The target is the acyl carrier protein of Marinoscillum sp.

Target sequence: MITTAEIESLIKEMISKETGIRLTDMSSQSSFHQLGLDSVNSLFLLGDLEDALNLDIDPLSLYDNPTIESFSAYINDLQNARI

Starting antibody Fv, numbered sequentially along each chain: VH: QVQLPESGPRLVKPSETLSLTCSVSGESISAIRIKWTWIRQHPGKGLEWIGNIRSNGRAKYSPSLKTRLTISIDTSKNQFYLRLNSATAADTAVYYCARRGLARHHDDGRNTIESVWGQGTTVTVSS VL: DIVMTQSPLSLPVTPGEPASISCRSSQSLYVINGMNFLDWYLQKPGQSPQLLIYLAEHRASGVPDRFSGSGSGTYFTLKISRVEAEDVGVYYCMQLLQYPATFGQGTKVEIK

Folding the sequences together gives this model.
Amino acid sequence: MITTAEIESLIKEMISKETGIRLTDMSSQSSFHQLGLDSVNSLFLLGDLEDALNLDIDPLSLYDNPTIESFSAYINDLQNARI
Amino acid sequence: QVQLPESGPRLVKPSETLSLTCSVSGESISAIRIKWTWIRQHPGKGLEWIGNIRSNGRAKYSPSLKTRLTISIDTSKNQFYLRLNSATAADTAVYYCARRGLARHHDDGRNTIESVWGQGTTVTVSS
Amino acid sequence: DIVMTQSPLSLPVTPGEPASISCRSSQSLYVINGMNFLDWYLQKPGQSPQLLIYLAEHRASGVPDRFSGSGSGTYFTLKISRVEAEDVGVYYCMQLLQYPATFGQGTKVEIK
């Protein structure tokens, strides 16, 4: 299992790789809306996180947790609850 | 080019197990971002999602079939399987396997969704 | 389960004319940033289904630009700007937001 901070870093790296958005243009407070993550890239983020962390991630969690930090906290909670 | 032929017995007796194989060619079944899917189509009717499986063995099942249903994957044979126990006439349908996945095009870097279906196999449940 | 309702169920068309099919979901399919978990499929006679549109508005690879998808939330439309003879078959919408994935009843498009 990895920490919330490590999840945030992973999400930033995944977004940067898929979109070209620079890491310096992202903070933990950045929202997926502000980053302009389109529908396909949002789906890729979910798929990559599911594979990397061996999780099932409800797509609606992006609606409920719209920032990197809130989503990372949700993913950390999901990771801990599957035990 | 990815192909997904379905195979298995075309006639199944009531109460027996309906078993199908999807043989994947043209890519590894271990590929990431892929949901290996079973769908069926009853005679003269629309499409019904049965379930899917990822290469790590994690499966999802239709709630209406869940108590009778197992989907499994064998990466060494590049195949995934459908087992539906206690078959009834209501299980008579054309069964499709399908690949739904996320793909990145190397030539333009564009991310897309791809969906590839097998040709379908008719299974009849009858005494 | 999310119920998908298509209209019309039968659509006789004349080649060269436009066609439109609607799909309504019992729950919103919208997530964020224009992301709607709605796909359109075509099943041509004697064939397995093929993907036309994904995430409500994106054409799948190899799909002609006469096909377009639109809509958000609970109401979606597939349009064919100029119907061709090879466009006959049954069109299905499908949601993939929640398990189980569910399909509309299908819209049979045929030449009148």

All structures and changes in binding reported here are predictions, not measurements.

The first mutant, heavy-chain R104→Y with light-chain Y30→W and L55→G, is predicted to be strongly affinity-reducing. Originally, R104 forms a salt bridge with target E18, Y30 grazes target L60, and L55 rests against target S39, V40 and L43. The mutant cannot be placed reliably, but tyrosine lacks arginine's charge and glycine has no side chain to pack, so either loss may matter.

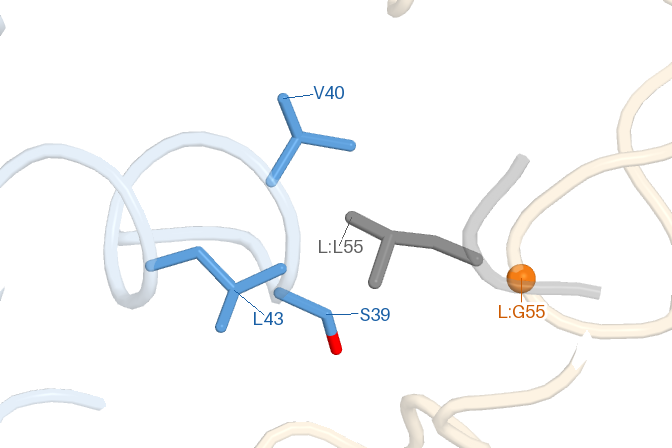
Light-chain L55→G beside target S39, V40 and L43, with the old side chain gray, the new one orange and target residues blue. Each close-up shows one of several predicted models, with close polar atoms joined by dashes; the text follows the consensus of the predictions, so the two can differ.

For heavy-chain R54→E and R104→P with light-chain Y54→W, the direction of predicted binding is steeply downward. R54 normally pairs with target D51 and D56, and R104 with target E18, while framework Y54 only brushes target V40. No dependable structure emerges, though glutamate would plausibly repel the aspartates and proline cannot replace a salt bridge.

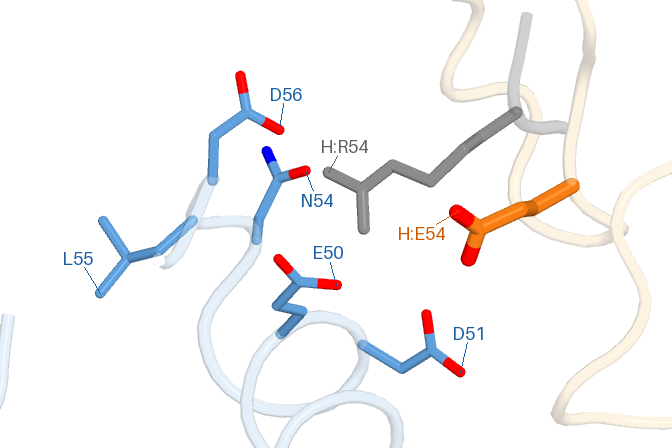
Heavy-chain R54→E with target E50, D51, N54, L55 and D56.

The heavy-chain R33→H, A103→I and N111→R mutant is expected to bind better, and becomes the best design so far. R111 replaces hydrogen bonds to target E18 and N41 with a salt bridge to E18. Position 33 gives up its salt bridges but hydrogen-bonds to target D48 and lies against G47 and D51, while position 103 still only skims target F44. The new charge pair may explain the gain, although no swap is isolated.

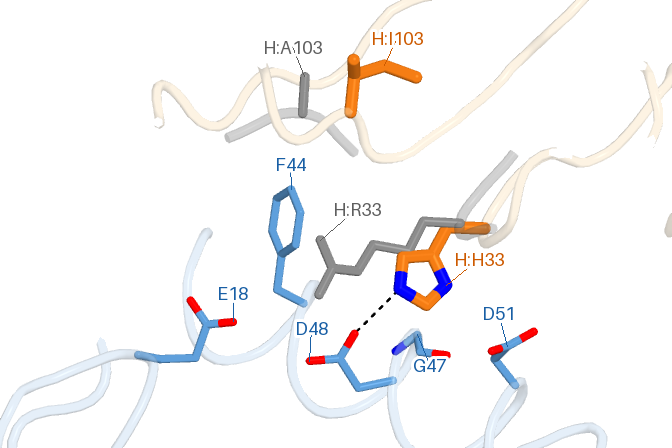
Heavy-chain R33→H and A103→I with target E18, F44, G47, D48 and D51.

The call for heavy-chain I103→F with light-chain V31→M is that predicted binding is sharply down. I103 makes marginal contact with target F44, and V31 sits against target P59 and L60. Either larger side chain might crowd its site, but the modelled complex is too uncertain to tell.

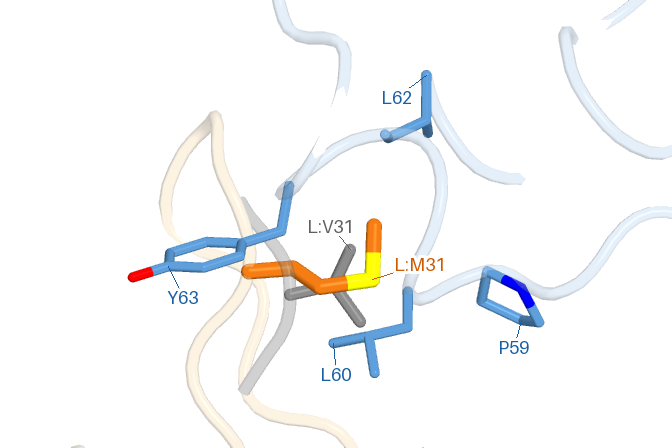
Light-chain V31→M with target P59, L60, L62 and Y63.

As for the light-chain I32→V and H58→R mutant, it is predicted to bind far worse. Valine keeps isoleucine's contact with target L62 but no longer reaches Y63. Arginine retains target S39 and V40 and adds a salt bridge to D38, while elsewhere heavy-chain R104 loses its bridge to target D48. The added charge pair apparently cannot offset the losses.

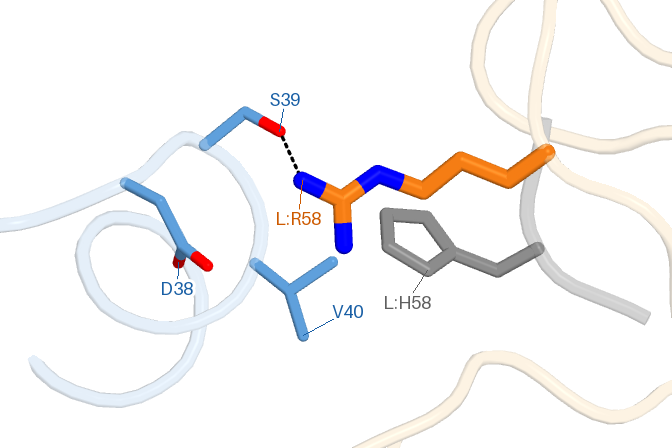
Light-chain H58→R with target D38, S39 and V40.

Heavy-chain T112→D with light-chain F37→W makes the antibody a worse predicted binder. Position 112 loses its faint contact with target F44, whereas tryptophan keeps target L43 and P59 and adds L46. Heavy-chain H33 also parts from target D51. The contacts give no clear cause, though an added negative charge may suit this acidic target poorly.

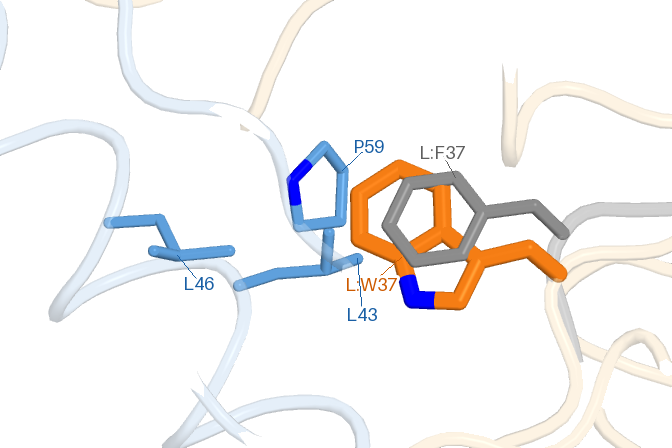
Light-chain F37→W with target L43, L46 and P59.

Heavy-chain R111→P and T112→H with light-chain V31→T are computed to be strongly affinity-reducing. Beforehand, R111 engages target E18 and F44, T112 grazes that same phenylalanine, and V31 covers target P59 and L60. The new arrangement is unresolved. Proline removes a charge and may distort CDR-H3, and threonine brings a hydroxyl to a nonpolar patch.

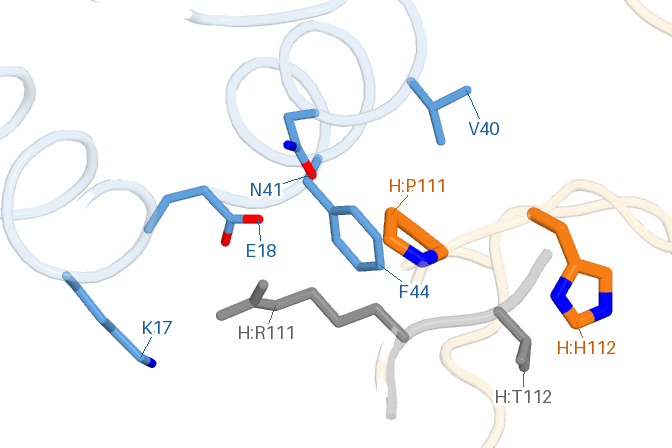
Heavy-chain R111→P and T112→H with target K17, E18, V40, N41 and F44.

With heavy-chain R58→F and R104→Y plus light-chain L97→V, predicted binding moves far downward. F58 lies against target L55, D56 and R82 without arginine's salt bridge to D56, and Y104 forfeits bridges to target E18 and D48. V97 loses target P59 but gains a backbone hydrogen bond to L60. Aromatic rings seem to be poor substitutes for these charge pairs.

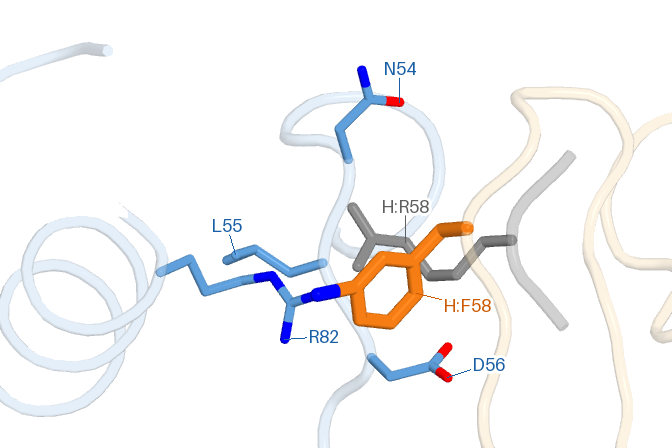
Heavy-chain R58→F with target N54, L55, D56 and R82.

The mutant carrying heavy-chain R111→H and light-chain F37→L is expected to bind worse. Histidine, mostly neutral, reduces the salt bridge with target E18 to a hydrogen bond. Leucine preserves contact with target L43 and P59, although heavy-chain I113 separates from target L43. The lost charge is a plausible cause.

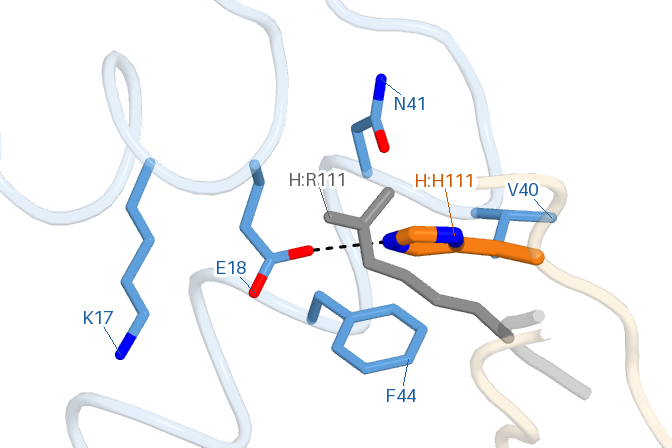
Heavy-chain R111→H with target K17, E18, V40, N41 and F44.

For heavy-chain I32→L and H33→R, the call is that predicted binding is up, and both swaps join the best design so far. Leucine touches target D51 as isoleucine did. The restored arginine turns a hydrogen bond with target D48 into a salt bridge, reaches F44 and makes a backbone hydrogen bond to D51. This suggests that histidine was not the source of the earlier gain.

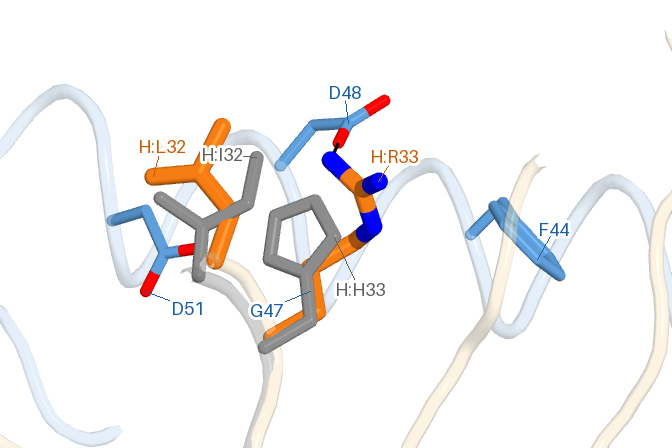
Heavy-chain H33→R and I32→L with target F44, G47, D48 and D51.

Turning to heavy-chain R58→S with light-chain L55→I and H58→V, this mutant is modelled to bind worse. Serine offers target D56 a hydrogen bond in place of a salt bridge. Isoleucine scarcely meets the target S39, V40 and L43 patch that leucine covered, and valine loses histidine's contacts with S39 and V40. Each swap thins the interface, so all may contribute.

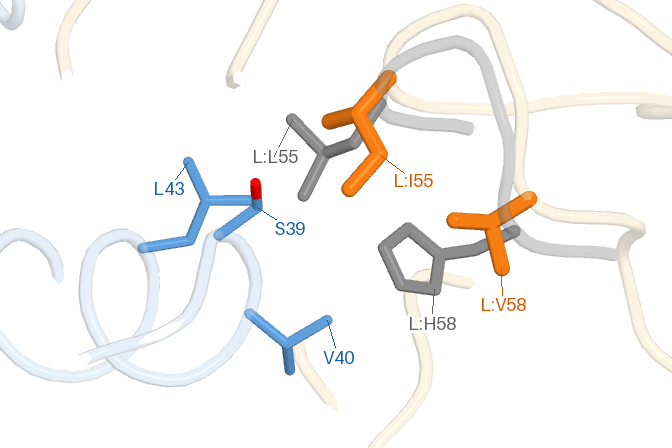
Light-chain L55→I and H58→V with target S39, V40 and L43.

Heavy-chain R58→N and light-chain V31→A make the antibody bind worse in the prediction. Asparagine hydrogen-bonds to target D56 but lacks arginine's salt bridge there and its bond to the target N54 backbone. Alanine still meets target P59 but falls short of L60. Both swaps appear to sacrifice useful reach.

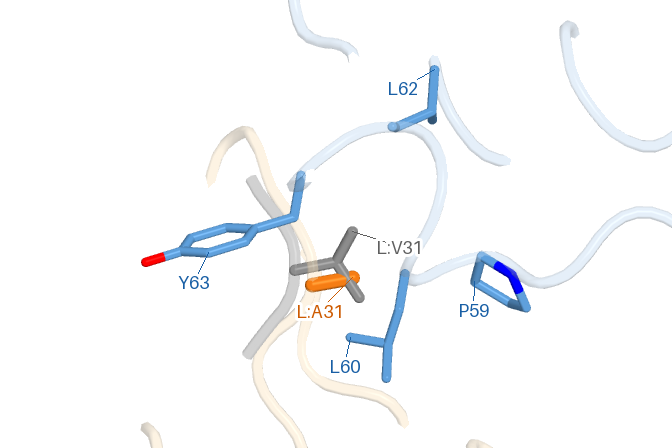
Light-chain V31→A with target P59, L60, L62 and Y63.

Heavy-chain R104→Y with light-chain L97→F is predicted to be markedly affinity-reducing. Tyrosine loses the salt bridge to target E18 and only brushes F44, while phenylalanine keeps leucine's contacts with target P59 and L60. Elsewhere, heavy-chain K60 loses its bridge to target D56, and a new one between heavy-chain K35 and target E50 seems insufficient compensation.

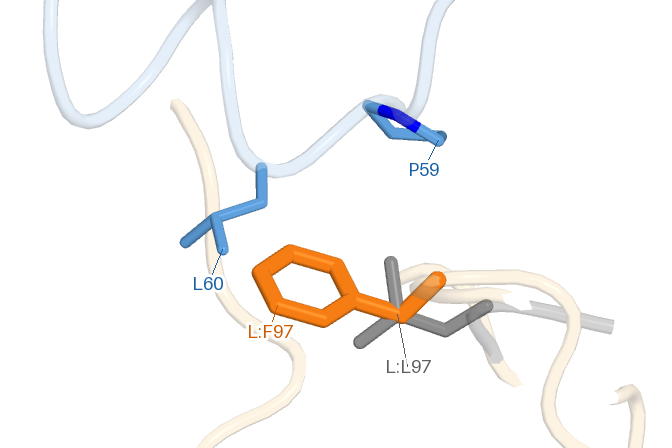
Light-chain L97→F with target P59 and L60.

For light-chain Y30→F, M35→T and L97→V, the direction of computed binding is downward. Position 30 shifts from grazing target L60 to lying against Y63. T35 and V97 gain hydrogen bonds to the target backbone but lose target S42 and P59, respectively. The new bonds may not repay the lost packing, though contacts also shift elsewhere.

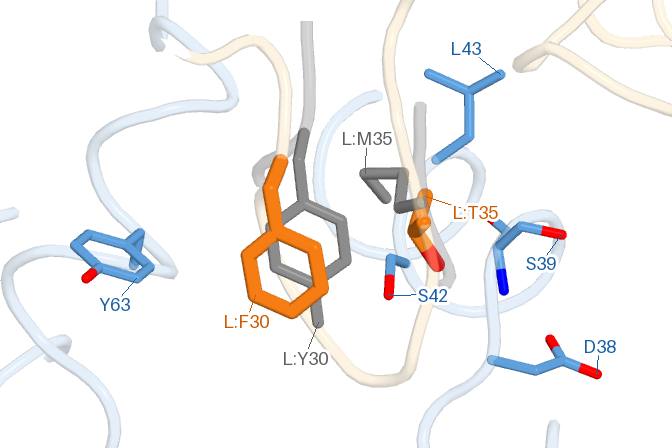
Light-chain M35→T and Y30→F with target D38, S39, S42, L43 and Y63.

The heavy-chain N56→S and R104→Y mutant is expected to bind worse. Serine preserves the hydrogen bond to target N54, whereas tyrosine again gives up the salt bridge to target E18. Heavy-chain R54 also loses its bridge to target D51. Position 104 is the likelier culprit, since this swap recurs in unfavorable mutants with different partners.

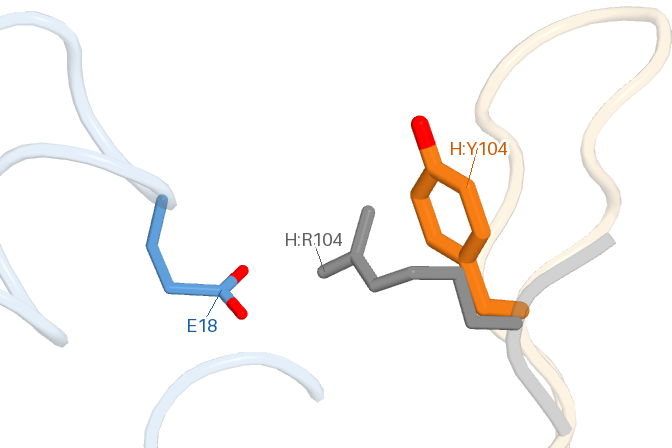
Heavy-chain R104→Y with target E18.

The call for light-chain F37→L and Y99→T is that predicted binding is up, and both swaps are kept. Leucine retains target P59 but releases L43, and neither residue at position 99 steadily touches the target. The contacts do not explain the gain. F37→L earlier fared worse alongside heavy-chain R111→H, a reminder that a mutant's outcome need not reflect each of its swaps.

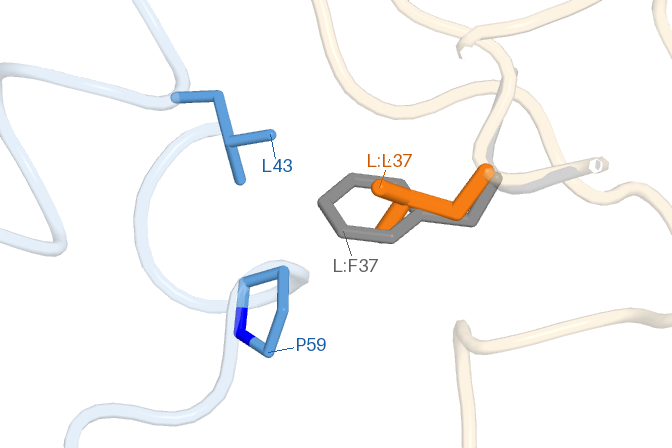
Light-chain F37→L with target L43 and P59.

The overall best design carries heavy-chain I32→L, A103→I and N111→R and light-chain F37→L and Y99→T, with heavy-chain R33 restored. It is predicted to bind far better than the starting antibody, through a confidently modelled interface.

Final sequence: VH: QVQLPESGPRLVKPSETLSLTCSVSGESISALRIKWTWIRQHPGKGLEWIGNIRSNGRAKYSPSLKTRLTISIDTSKNQFYLRLNSATAADTAVYYCARRGLIRHHDDGRRTIESVWGQGTTVTVSS VL: DIVMTQSPLSLPVTPGEPASISCRSSQSLYVINGMNLLDWYLQKPGQSPQLLIYLAEHRASGVPDRFSGSGSGTYFTLKISRVEAEDVGVYYCMQLLQTPATFGQGTKVEIK

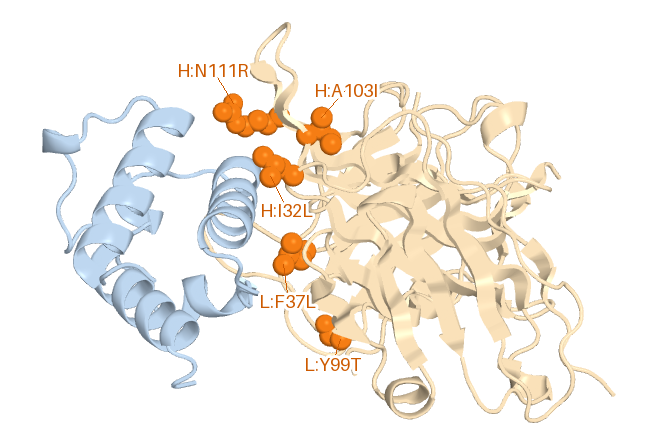
The final complex, with the target pale blue, the antibody pale orange and side chains that differ from the start as orange spheres.

The predictions favor a binder that meets this target's acidic residues with positive charge. Heavy-chain arginines at 33, 104 and 111 serve target E18 and D48, while those at 54 and 58 serve target D51 and D56. Nonpolar patches call for well-fitted aliphatic side chains: heavy-chain L102 and I113 around target L43 and F44, light-chain L55 and M35 along target S39 to L43, and light-chain V31, I32, L37 and L97 along target P59 to Y63. Heavy-chain N56 and light-chain N33 and H58 add hydrogen bonds.

Because every mutant combines swaps, these preferences are inferences. The predictions disfavor replacing the interface arginines with neutral or acidic residues, putting proline at heavy-chain 104 or 111, and changing the size or shape of light-chain V31, L55 or L97. An extra contact offers little when an established salt bridge or snug nonpolar fit is lost alongside it.